How do you grip a protein surface where greasy side chains sit right beside carboxylates? That is the problem posed by this site on a Streptomyces response regulator receiver domain. A helix offers valine, isoleucine, alanine and leucine, with aspartates at both ends, and nearby lie a lysine, a proline and a tyrosine. A binder has to cover the nonpolar parts while accommodating charges that are costly to take out of water.

The target sequence is: MHDVLLVEDDDVIRTATSLGLADHGYRVTAAADGLEGLRLFRESAPDIALLDVMLPGLDGVSLAGRIRAESGVPVLLMSARSDPVDVVLGLEAGADDYVTKPYDVGVLVARVRALC

The starting design, a 74-residue minibinder, is: SLSYADQLVAIAERYARAAEGDEALMKELLKEFYRTKAELEADPSATPEDRRRAEEALNRIWRALGEYDPRKRQ

Predicted structure:
């Protein structure tokens, strides 16, 4: 069983992504903003972190950098299709891969599985 | 009464309509979908056709979610 930290501010997307991952056997801990995400990262020690780039409070690129400074845990960014600069900055900050929103649950699971 | 597969198809149809802007209904329908899917998966009488229909219904939900634009609400 792998533990996933999901940080996504949209409630519909967060709910759907959590349920989709749980259906594939992952245990999901979810946060609605970057500061809560950082707190839960430290408390739950997940096997992988899935971070929306655009988060209130601490943004996803900054959060990826914070996590990388403390850990080698895989980080997957979830980014809007139209903003390649955020993807470059995220990968330079320490993210391991990204997926473009909107994403299919099968694609997300495949990327998570590849990084775990 | 509807089979689990019939229920899943009906939920997916309602979800696709809810994705036009009814976020509360989207969340409720998706929770109901996964509960019903778990019942189908636990049902020893479920046929391969039932499971195929469930997968098609799930794909329909995720296509509808992919068209959902959270920036248009507010």
């Amino acid at each position: 069983m792998h533990d996933v930290l999901l940080v996504e501010d949209d409630d519909v997307i967060r709910t759907a992504t959590s349920l989709g991952l749980a259906d594939h056997g992952y245990r999901v801990t979810a946060a609605a903003d970057g500061l809560e995400g950082l707190r839960l990262f430290r408390e739950s020690a997940p096997d992988i972190a899935l971070l929306d780039v655009m988060l209130p409070g601490l943004d996803g690129v900054s959060l990826a950098g914070r996590i990388r400074a403390e850990s080698g845990v895989p980080v997957l960014l979830m980014s809007a299709r139209s903003d390649p600069v955020d993807v470059v900055l995220g990968l330079e900050a320490g993210a391991d891969d990204y997926v473009t929103k909107p994403y299919d649950v099968g694609v997300l699971v495949a990327r998570v599985r590849a990084l775990c | 009464s509807l089979s689990y597969a019939d229920q899943l198809v009906a939920i997916a149809e309602r979800y696709a309509r809810a994705a036009e802007g009814d976020e509360a209904l989207m969340k409720e329908l998706l929770k109901e979908f996964y509960r019903t899917k778990a019942e189908l998966e636990a049902d020893p009488s479920a046929t391969p056709e039932d499971r195929r229909r469930a997968e098609e219904a799930l794909n329909r939900i995720w296509r509808a979610l992919g068209e959902y634009d959270p920036r248009k609400r507010q």

All structures and binding changes described here come from computation, and none has been observed experimentally.

The binder uses its second and third helices. On helix 2, E23, M26 and K27 gather around target V12, L30 lies against target A16 and L19, and Y34 and K37 meet target D23, with E41 close by. On helix 3, W62 spans target A16 and the stretch from Y103 to V105, Y68 touches target V12 and I13, and P70 touches target D10. Each variant is compared with the parent sequence, meaning the best design up to that point. Mutations always refer to the binder.

Y34K/P70S is predicted to weaken binding severely. In the parent sequence, Y34 rests against target L19 and D23, and P70 against target D10. The variant cannot be placed on the target reliably, so there are no new contacts to inspect. Lysine might seem a good partner for aspartate, but it gives up a broad aromatic face, while serine removes proline's backbone constraint. Either change could be responsible.

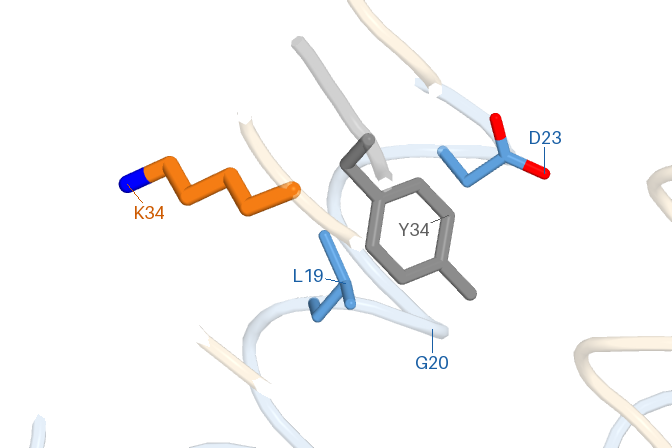
Y34K near target L19, G20 and D23, with the old side chain in gray, the new one in orange and target residues in blue. In every panel, a dashed line is a polar contact in that particular model; a bond that most other predictions lack is treated as absent in the text.

L30F/R73Q is a far poorer predicted binder, again with no trustworthy docked arrangement. Binder L30 covers target A16 and L19, whereas R73 on helix 3 has no steady contact. That puts suspicion on the phenylalanine, whose rigid ring may not fit where leucine does, although the two mutations are not separated.

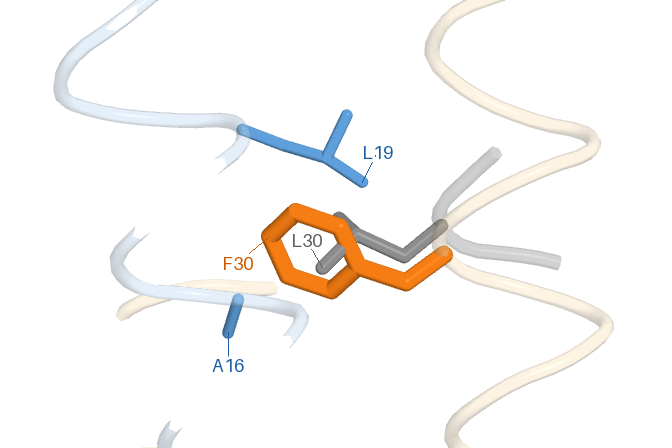
L30F with target A16 and L19.

G66L is disfavored by the calculation. The glycine on helix 3 only grazes target P102, and leucine reaches both P102 and Y103. Meanwhile, binder P70 loses its contact with target D10. Filling the space may push the end of the helix out of position, so an added hydrophobic contact is not automatically a gain.

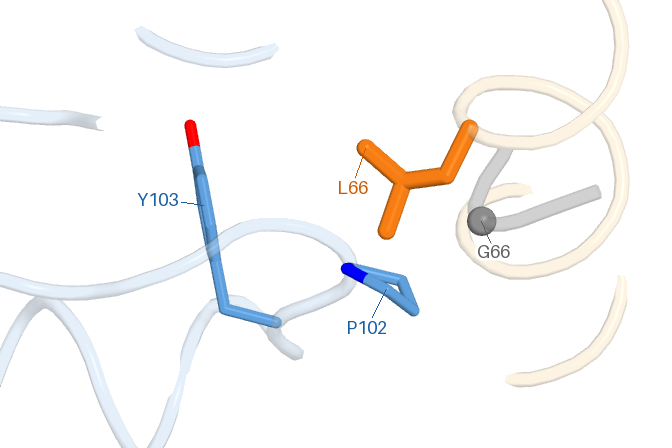
G66L with target P102 and Y103.

D69E is predicted to improve binding. The aspartate on helix 3 has no steady partner, but glutamate, one methylene longer, lies against target K101. Binder P70 also picks up target I13. The extra reach is a plausible explanation, and an acid suits the neighborhood of a lysine, though this model shows side-chain contact without a salt bridge. D69E joins the parent sequence.

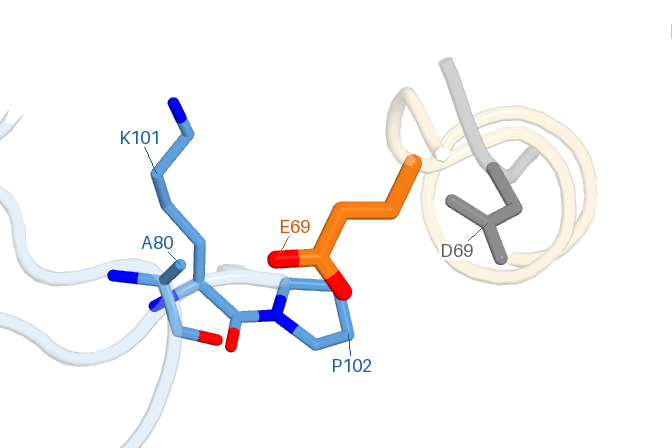
D69E with target A80, K101 and P102.

Y34F/W62Y is predicted to impair binding. At position 34, phenylalanine keeps target L19 and D23 but loses the tyrosine's contact with G20. At position 62, tryptophan bridges target A16, Y103 and V105, while tyrosine retains only V105. Binder L65 gains target A16, and P70 lets go of target I13. Both replacements are smaller, and reduced coverage probably explains the result, but the cost cannot be divided between them.

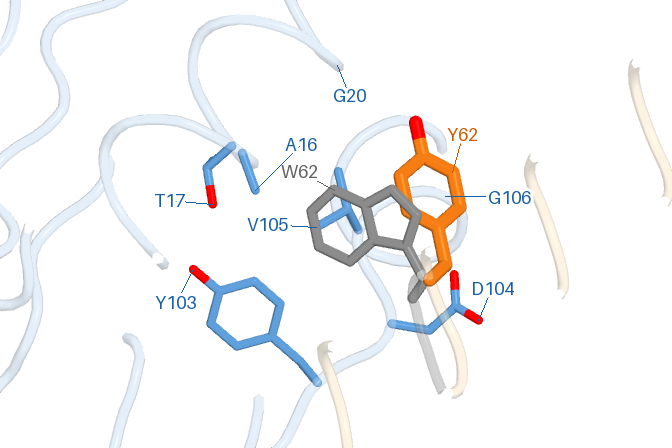
W62Y with target A16, T17, G20, Y103, D104, V105 and G106.

K27I is predicted to boost binding substantially. The lysine on helix 2 lies across target D11, V12 and T15 and forms a salt bridge with D11. Isoleucine touches the same residues without the bridge. Around it, binder L30 trades target L19 for T15, L65 gains target I13, and P70 loses I13. An exposed salt bridge is often worth little because water already solvates both charges well, and a compact, branched hydrocarbon probably fits the valine and the threonine methyl group better. The mutation is carried forward.

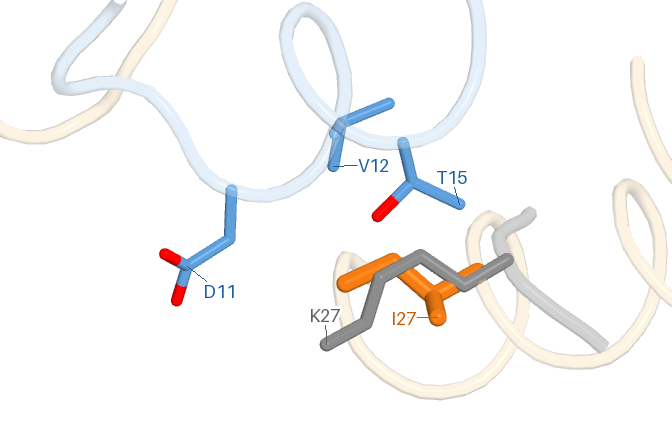
K27I with target D11, V12 and T15.

R60Y leaves predicted binding essentially unchanged. Neither side chain at this helix 3 position keeps in contact with the target, so the new ring has nothing to cover. Binder L65 loses target I13 at no evident cost, and the parent sequence keeps R60.

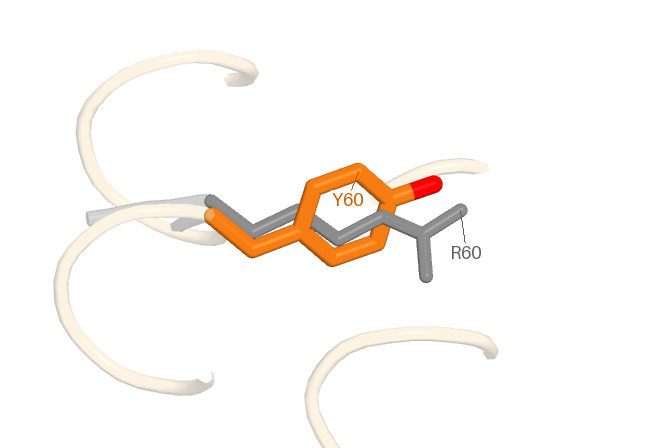
R60Y, with no target residue close enough to be drawn.

E41Y/K72I is predicted to diminish binding. Tyrosine removes the acid that sits near target D23 but finds no steady contact of its own. Isoleucine reaches target D10 and I13, where the lysine had no regular partner. Binder E69 gains target I13 and a salt bridge to K101, while Y68 loses target I13 and P70 loses target D10. The contacts look attractive enough that they do not readily explain the outcome. Placing a hydrocarbon against the D10 carboxylate is one possible cost.

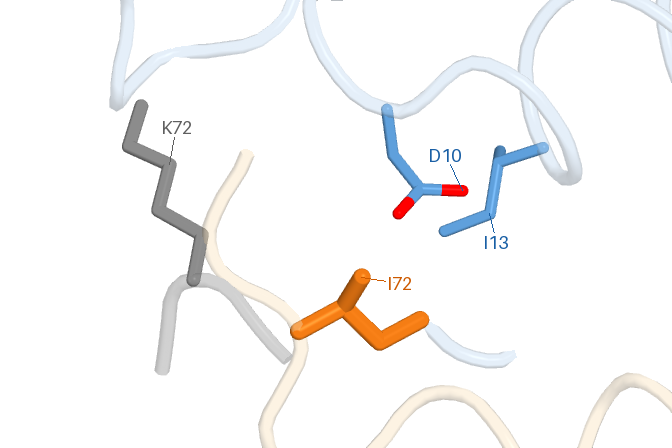
K72I with target D10 and I13, the previous binder superimposed on the new pose.

A64S makes no appreciable difference to predicted binding. Although it sits on helix 3 between residues that meet the target, neither alanine nor serine has a steady contact there. The added hydroxyl is tolerated but is not retained.

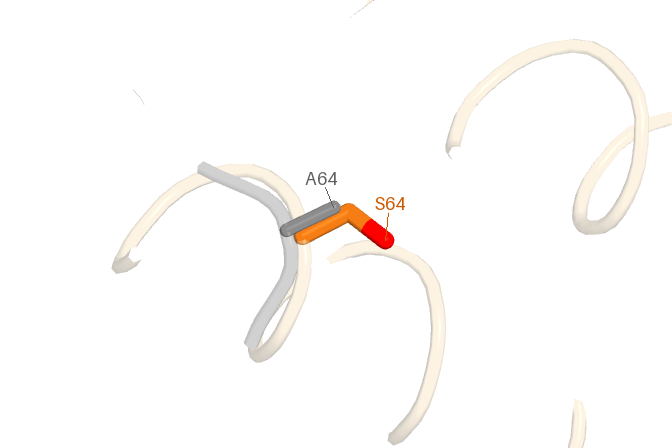
A64S, with no target residue near enough to show.

I27A/R73F is strongly disfavored by the calculation, and no dependable model of the complex emerges. Alanine removes most of the side chain that covers target D11, V12 and T15, while phenylalanine replaces an arginine with no steady contact. Losing the isoleucine is the natural suspect, given the effect of K27I, but the new ring could contribute too.

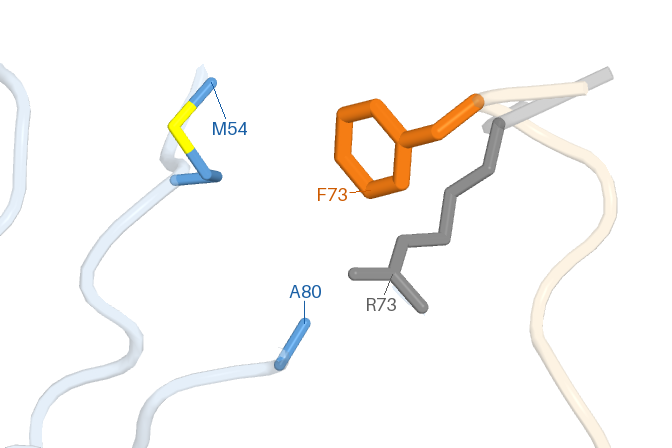
R73F with target M54 and A80.

M26Q/P70V is a better predicted binder. Glutamine keeps the methionine's contact with target V12. At position 70, proline touches target D10, whereas valine meets target P102. The neighbors shift as well: binder E69 gains target I13 and K101, K72 forms a salt bridge with target D10, and Y68 releases target I13. Replacing proline restores a backbone NH and may let the end of helix 3 settle differently, pairing valine with a nonpolar ring and lysine with an acid. That is an inference, since neither mutation is tested alone. Both enter the parent sequence.

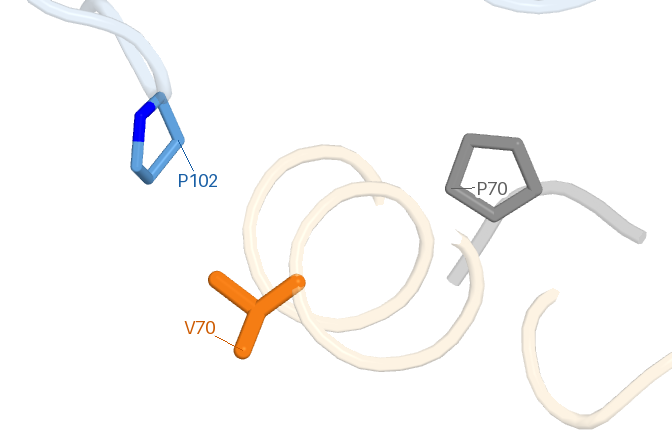
P70V with target P102, the previous binder overlaid on the new pose.

E23M/I27H is predicted to weaken binding. Methionine keeps the contact that binder E23 makes with target V12 and removes a negative charge near target D10. Histidine still touches target D11, V12 and T15 and adds a hydrogen bond to T15, while binder Y68 regains target I13. As with lysine, a polar interaction at position 27 may be worth less than the fit of isoleucine, although the methionine's share is unknown.

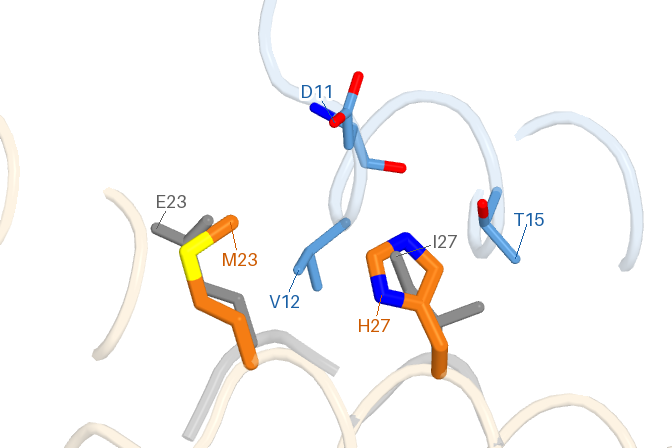
I27H and E23M with target D11, V12 and T15.

R73L is neutral in the calculation. In the current parent sequence, the arginine rests against target A80, which leucine only brushes. Binder L65 also loses target A16. Neither the charge at position 73 nor its hold on A80 appears to matter much, and R73 stays.

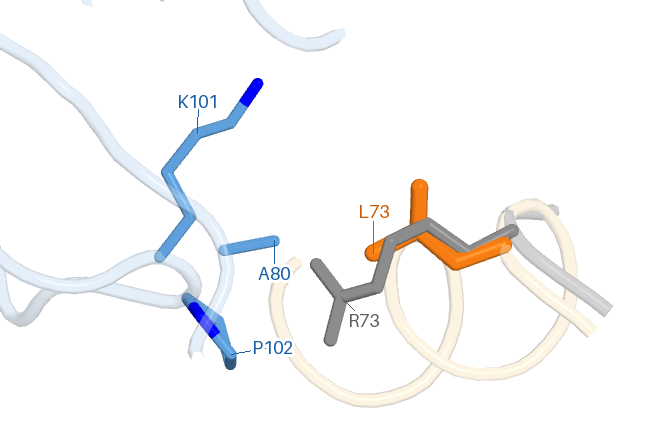
R73L with target A80, K101 and P102.

Y68Q neither strengthens nor weakens predicted binding noticeably. The tyrosine hydrogen-bonds to target D10 and lies against D10 and V12, while glutamine has no steady contact. Binder L65 moves from target A16 to V12, and binder E23 comes near the like charge of target D11. The leucine may partly compensate, but the contacts do not fully explain why so much can be lost so cheaply. The tyrosine is kept.

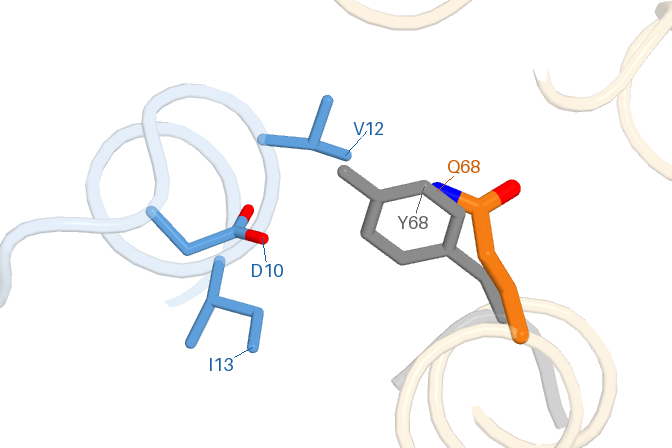
Y68Q with target D10, V12 and I13.

E23Q gives about the same predicted binding as the parent sequence. The amide preserves the contact with target V12 and eliminates the like-charge pairing with target D10. The lack of benefit suggests that this repulsion is mild, perhaps because water screens it, and the mutation is not adopted.

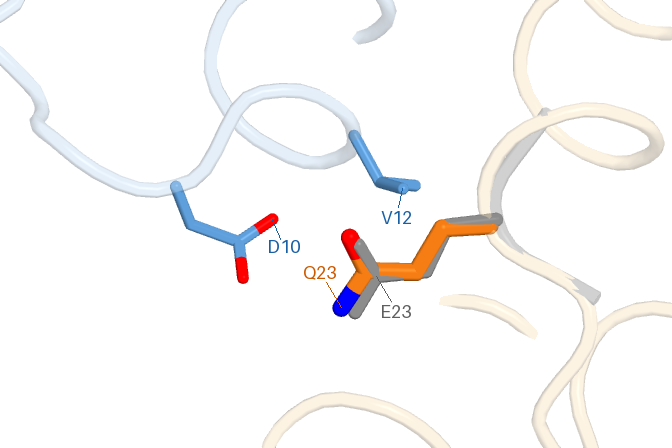
E23Q with target D10 and V12.

E23A also has little effect on predicted binding. Alanine drops the charge and only just reaches target V12, while binder Y68 gains target I13. Together with the glutamine result, this suggests that binder position 23 is peripheral. It remains glutamate.

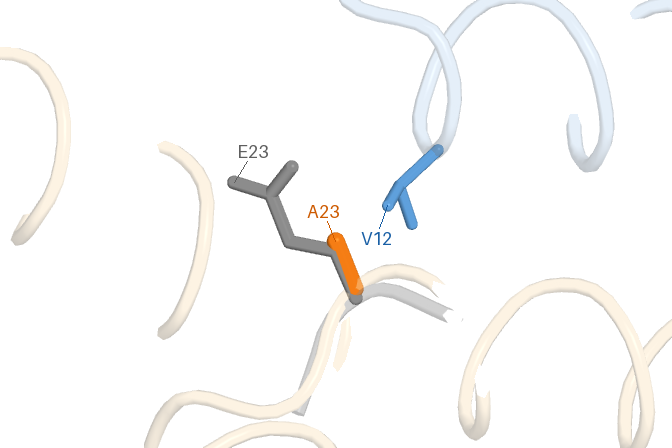
E23A with target V12.

E41D is predicted to bind about as well as the parent sequence. Shortening the side chain on helix 2 still leaves a carboxylate near target D23. The electrostatic situation is much the same, and so E41 stays without our learning what that charge costs.

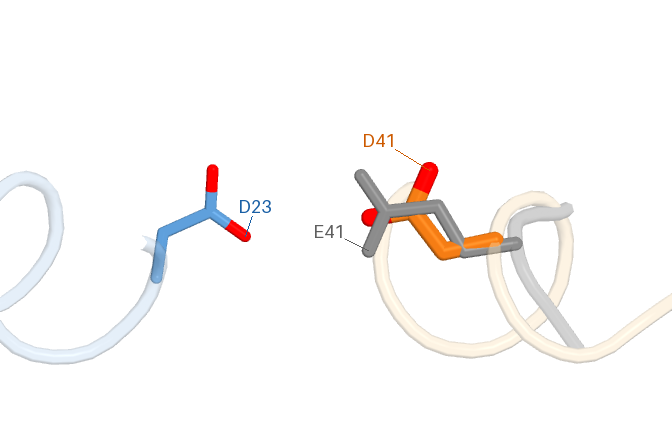
E41D with target D23.

K31R/E41D produces no clear shift in predicted binding. The lysine on helix 2 skims target T15 and L19, and arginine skims only L19. The aspartate again sits near target D23. Both swaps preserve charge at the margin of the interface, and neither is carried forward.

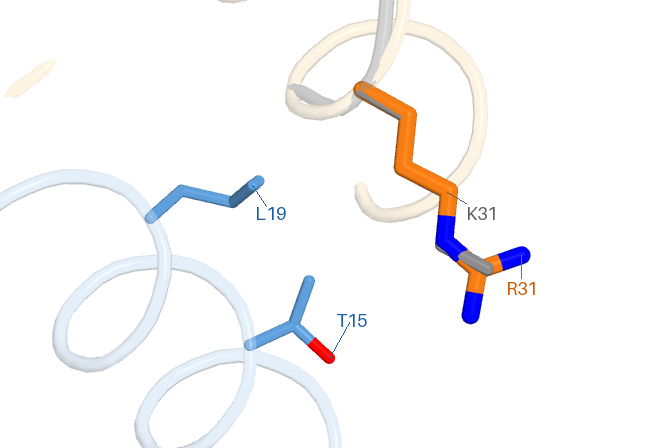
K31R with target T15 and L19.

The best design overall combines M26Q/K27I/D69E/P70V. It is a far better predicted binder than the starting design, and its interface is modelled with confidence.

Its sequence is: SLSYADQLVAIAERYARAAEGDEALQIELLKEFYRTKAELEADPSATPEDRRRAEEALNRIWRALGEYEVRKRQ

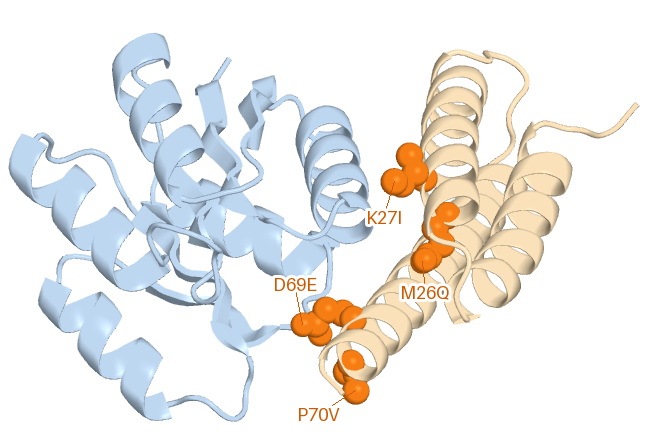
The final complex, with the target in pale blue, the binder in pale orange and the side chains that differ from the start as orange spheres.

For this target, the predictions favor close nonpolar coverage of the helix running through V12, T15, A16 and L19. The clearest preference is for a branched hydrophobic side chain at binder position 27, where isoleucine beats lysine despite losing a salt bridge. The best design also keeps L30 against target A16, Y34 over target L19, G20 and D23, and W62 across target A16, Y103 and V105, with L65 on target I13 and A16. The evidence for keeping positions 30, 34 and 62 comes from paired mutations, so their individual importance is less certain.

Around that center, the calculations favor a glutamate at position 69, long enough to reach target K101, and the combination of Q26 beside target V12 with V70 against target P102. Binder K37 and K72 supply salt bridges to target D23 and D10, though neither is tested by itself. Positions 23, 31, 41, 60, 64, 68 and 73 each accept at least one substitution with little predicted effect.

The predictions argue against leucine at position 66 and, more tentatively, against a tiny or polar residue at 27, an aromatic ring at 30, lysine at 34, and smaller rings at 34 and 62 together. Here a new contact or hydrogen bond is no guarantee of better predicted binding, so judge each side chain by how it fits and by what its neighbors give up.